# Mutating a nanobody against ribosomal protein uL6

How does a protein grip a surface where greasy and polar groups lie side by side? This site on large ribosomal subunit protein uL6 posed that problem: a helix mixing hydrocarbon, hydroxyls and charge, flanked by loops with exposed backbone. Covering hydrocarbon is generally favorable, but burying a polar group without a partner has a cost.

Target sequence: MAYKASSIIRGMIEGVTNGFIKELNIVGVGYKAAVAGKNLNLALGFSHPVNLPIPTGITVETPKPTIIIIKGIDKEQVGQFAALIRSYKMPEPYLGKGILYKDEKIIRKAGKAAGK

Starting nanobody: QVQLVESGGGLVQPGGSLRLSCAASRSISSMVRVGWYRQAPGKERESVASHHLFGIINYADSVKGRFTISRDNAKNTVYLQMNSLKPEDTAVYYCTTGEMYSPLASWGQGTQVTVSS

Residues are numbered sequentially along each chain, without an antibody numbering scheme. All structures were computed, and each change in binding described here is a prediction rather than a measurement.

At the outset, the nanobody's CDR1 and CDR2 loops lay against the target helix, while CDR3 reached from the helix to neighboring loops. A script chose the mutations, and each mutant was built on, and compared with, the best design so far.

## R33P

The predicted effect of R33P, in CDR1, was strongly negative. Arginine had rested against target Ser87 and hydrogen-bonded to its backbone, whereas the mutant could not be placed reliably. Proline restricts the chain and lacks an amide hydrogen, so it may have distorted the binder here.

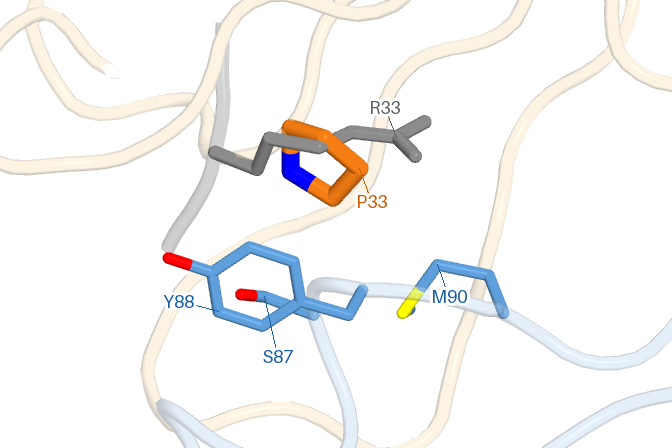
R33P near target Ser87, Tyr88 and Met90, with the old side chain in gray, the new one in orange and target residues in blue. Throughout, dashed lines are the polar contacts of just the one model drawn; some don't hold up in repeat predictions, and the text doesn't count them.

## H52V

With H52V, in CDR2, predicted affinity decreased sharply. Histidine had touched target Leu84, Ser87 and Tyr88 and formed a hydrogen bond to Ser87. The mutant's position was uncertain, but a short, branched valine can supply neither that bond nor a flat ring.

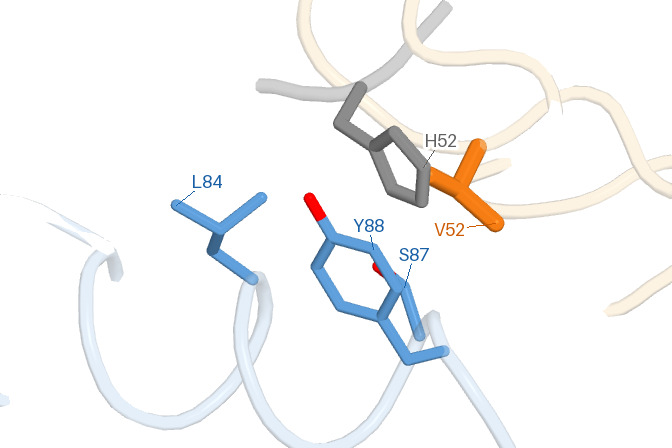
H52V beside target Leu84, Ser87 and Tyr88.

## F54P

F54P, also in CDR2, had a large negative predicted effect. Phenylalanine had covered target Leu84, a natural hydrophobic pairing. No dependable model of the complex emerged with proline, which could have both uncovered the leucine and bent the loop.

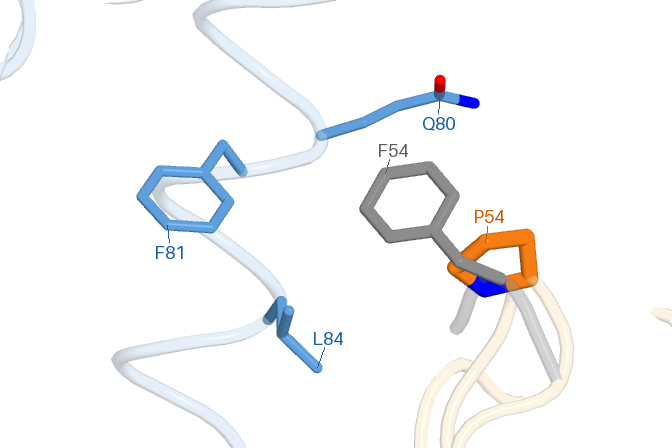
F54P laid onto the earlier design's pose, with target Gln80, Phe81 and Leu84.

## L53Y

Predicted affinity fell steeply with L53Y. This CDR2 leucine had nestled against target Gln80 and Leu84, a helical turn apart. The mutant's placement was unresolved, though a long, rigid tyrosine plausibly crowded the helix.

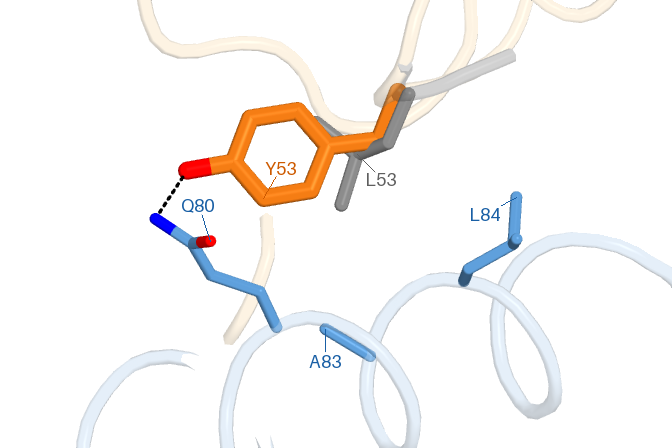
L53Y near target Gln80, Ala83 and Leu84.

## L53S

For L53S the predicted effect was negative, though less so than for tyrosine. Again there was no trustworthy arrangement to inspect. Small, polar serine probably could not replace leucine's hydrocarbon contact with target Gln80 and Leu84.

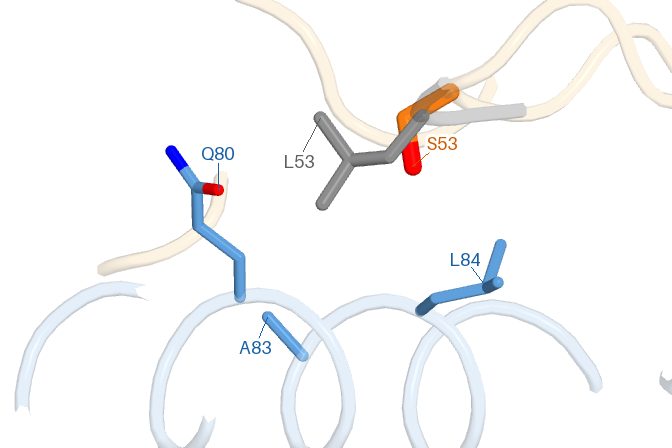
L53S near target Gln80, Ala83 and Leu84.

## G98E

In CDR3, G98E brought a large decrease in predicted affinity. Glycine had only grazed target Met90, and the mutant could not be positioned with confidence. Glutamate may have been too long, or its charge too costly beside a nonpolar methionine.

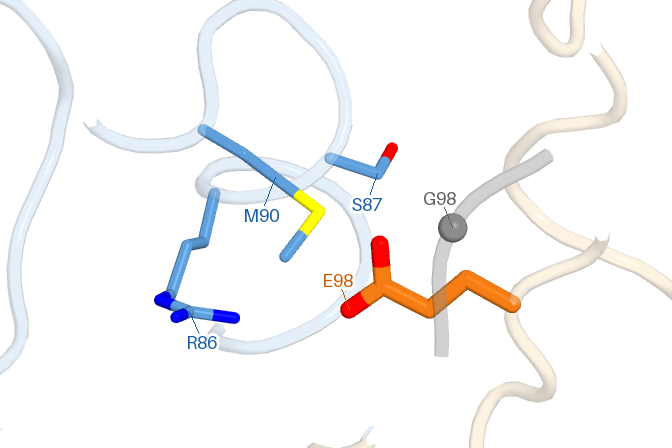
G98E with target Arg86, Ser87 and Met90.

## F54T

The predicted effect of F54T was strongly negative, with no reliable bound structure. Threonine lacks proline's backbone restriction, so the likely common cause was removal of the large hydrophobic ring from target Leu84.

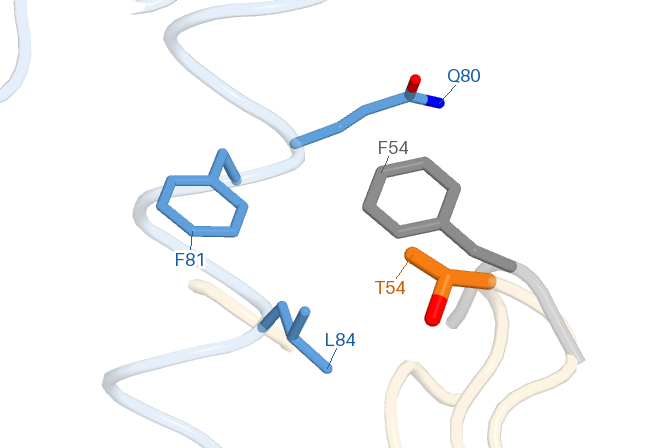
F54T laid onto the earlier design's pose, with target Gln80, Phe81 and Leu84.

## Y59S

Y59S left predicted affinity essentially unchanged. Both tyrosine and serine at this CDR2 position made only glancing contact with target His48, suggesting that the ring contributed little. The mutation was not kept, and the starting nanobody remained the best design so far.

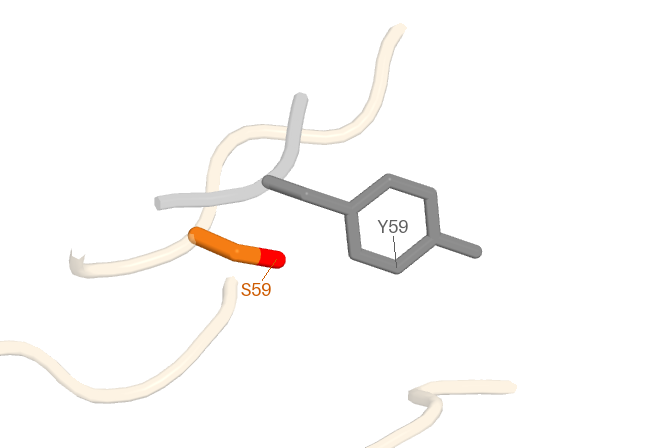
Y59S, with no target residue close enough to be drawn.

## P103A

Predicted affinity decreased with P103A, in CDR3. Proline had only skimmed target Arg86, Pro91, Glu104 and Ile107, and the mutant's placement was uncertain. Such light contacts did not explain the loss; perhaps alanine filled too little space or left the loop too flexible.

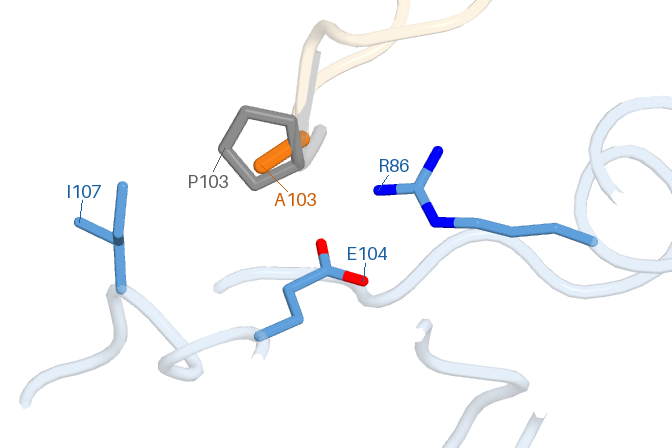
P103A near target Arg86, Glu104 and Ile107.

## H52M

H52M had a strongly negative predicted effect and gave no credible bound arrangement. Methionine has more reach than valine, but likewise lacks histidine's ring and is a poor hydrogen-bonding partner for target Ser87. Hydrophobic bulk alone apparently did not suffice in this part of CDR2.

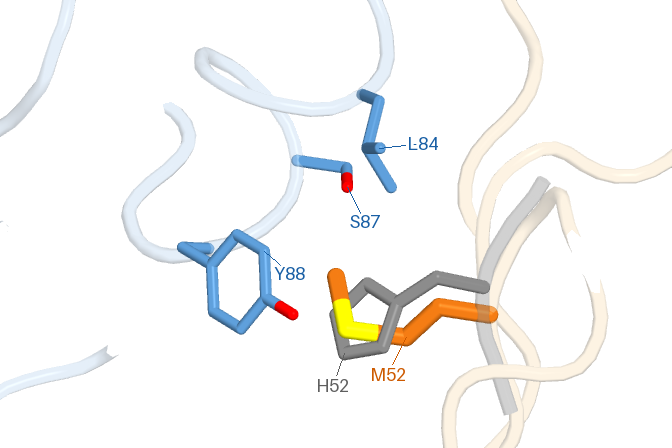
H52M beside target Leu84, Ser87 and Tyr88.

## L104Y

With L104Y, in CDR3, predicted affinity increased. Leucine had leaned on target Pro93. Tyrosine kept that contact, extended to target Glu92 and Ile106, and hydrogen-bonded to the backbone of target Ile107.

Tyrosine seemed well suited to these loops, offering a ring for their nonpolar surfaces and a hydroxyl for exposed backbone. This mutant became the best design so far.

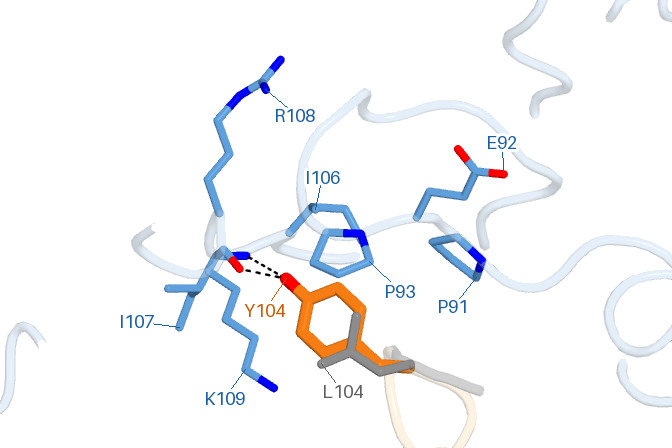
L104Y among target Pro91, Glu92, Pro93, Ile106 and Ile107.

## G98A

Added to that design, G98A had a positive predicted effect. Where glycine had scarcely reached target Met90, alanine sat against it. Elsewhere, binder Val32 gained contact with target Ala83, and binder Tyr104 with target Pro91.

Set beside the glutamate result, this suggested room for a small nonpolar group, which may also have steadied CDR3. G98A was carried forward with L104Y.

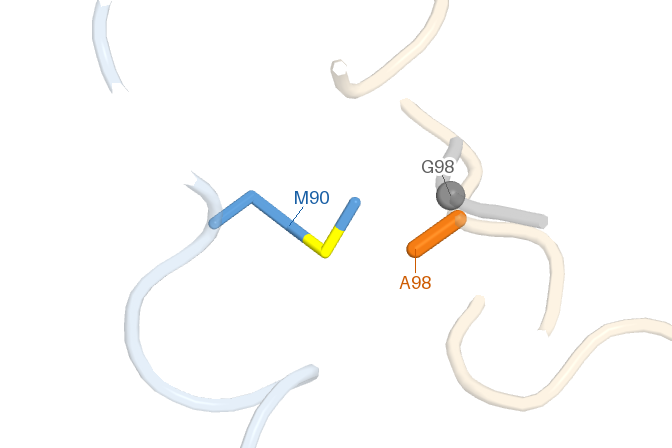
G98A beside target Met90.

## L53M

L53M decreased predicted affinity and was not retained. Methionine touched target Gln80 and Leu84 just as leucine had, and binder Asp61 even gained a backbone hydrogen bond to target Ser47, so the contacts did not account for the decline. Taken with tyrosine and serine, the result hinted that leucine's compact, branched shape mattered.

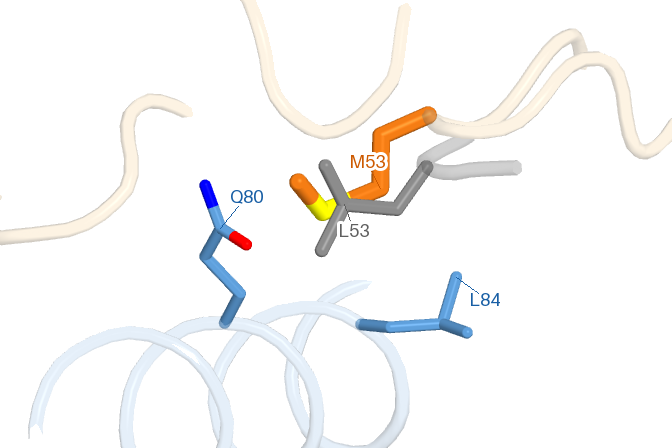
L53M against target Gln80 and Leu84.

## R33M

For R33M, predicted affinity increased. Methionine preserved the CDR1 contact with target Ser87 but gave up arginine's hydrogen bond to its backbone. That bond was evidently dispensable, which pointed to proline's own geometry as the earlier difficulty.

A neutral chain may have been cheaper to bury than a charged one, particularly with target Arg86 nearby. R33M joined G98A and L104Y in the best design so far.

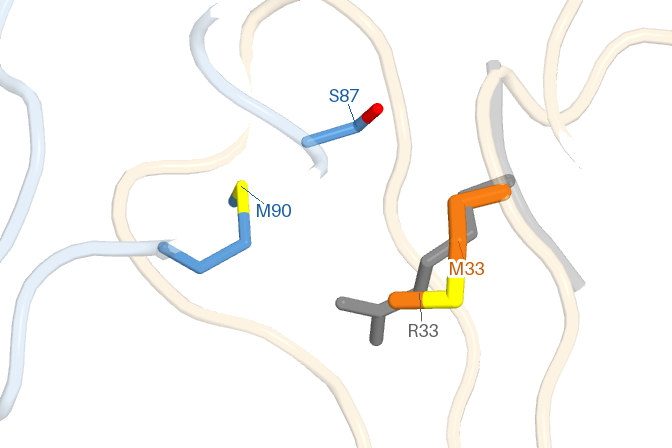
R33M near target Ser87 and Met90.

## H52S

The predicted effect of H52S was large and negative. Serine still touched target Leu84 but lost histidine's contact with target Tyr88 and Ser87, including the hydrogen bond, and the whole nanobody shifted. Binder Leu53 and Ile56 came away from target Leu84, and binder Asn58 lost its packing against target Tyr88.

New contacts did not compensate: binder Met33 met target Leu84, while binder Tyr37 reached target Phe46 and hydrogen-bonded to the backbone of target Tyr88. Across valine, methionine and serine, the inference was that histidine's shape and polarity together anchored CDR2.

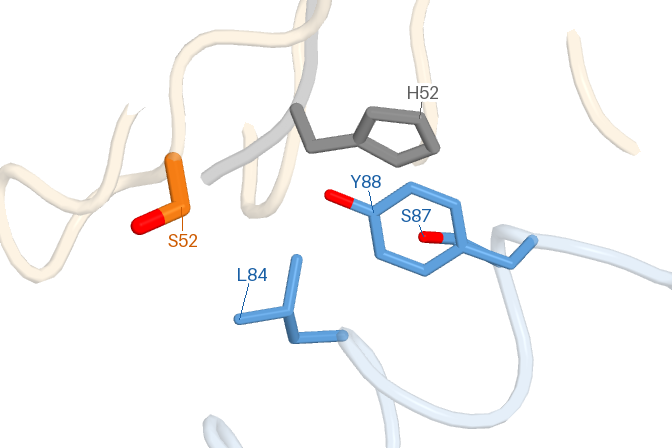
H52S beside target Leu84, Ser87 and Tyr88.

## P103I

P103I was about neutral in its predicted effect and was not adopted. In the best design so far, binder Pro103 made a backbone hydrogen bond to target Arg86, and isoleucine preserved it, although binder Met100 lost its backbone bonds to target Arg86 and Tyr101. Isoleucine may have supplied bulk or stiffness that alanine lacked, but the two were tested in different backgrounds.

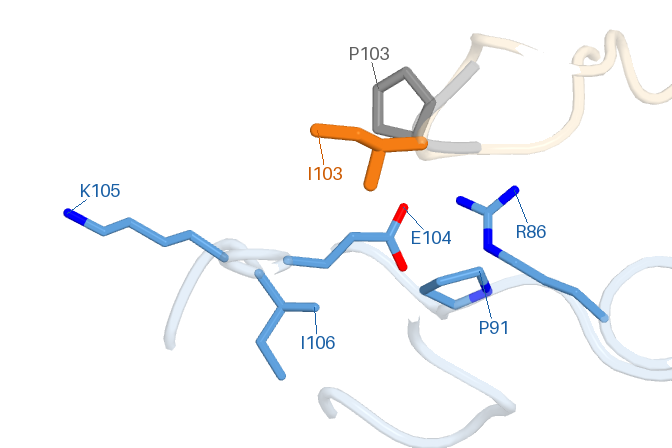
P103I near target Arg86, Pro91, Glu104 and Ile106.

## R33M, G98A and L104Y together

The best design overall carried R33M, G98A and L104Y. Its predicted affinity was far higher than that of the starting nanobody, and its interface was modelled with confidence.

Final sequence: QVQLVESGGGLVQPGGSLRLSCAASRSISSMVMVGWYRQAPGKERESVASHHLFGIINYADSVKGRFTISRDNAKNTVYLQMNSLKPEDTAVYYCTTAEMYSPYASWGQGTQVTVSS

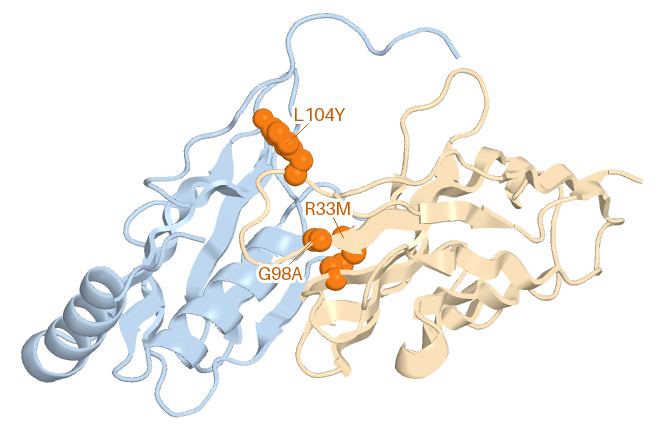
The whole final complex, with the target in pale blue, the binder in pale orange and the side chains that differ from the start as orange spheres.

## What this target asks of a binder

Along the helix, the predictions favored a closely fitted CDR2: His52 as a polar ring bonded to target Ser87, Leu53 as a branched hydrophobe against target Gln80 and Leu84, and Phe54 as a large nonpolar cover for target Leu84. Every replacement tried at these positions lowered predicted affinity. In CDR1, neutral, flexible Met33 was preferred beside target Ser87.

In CDR3, they favored small, nonpolar Ala98 against target Met90, and Tyr104 spread across the target loops with a hydrogen bond to the backbone of target Ile107. Binder position 103 accepted proline or isoleucine, while position 59 appeared to matter little. Binder Asn58, Asp61 and Met100 also made modelled contacts, but their preferences went untested.

The predictions argued against proline at binder positions 33 and 54, a long charged side chain at 98, alanine at 103, and any of the tested reshapings of CDR2 positions 52 to 54. They favored preserving that fit to the helix and adding uncharged, well-sized contacts around it.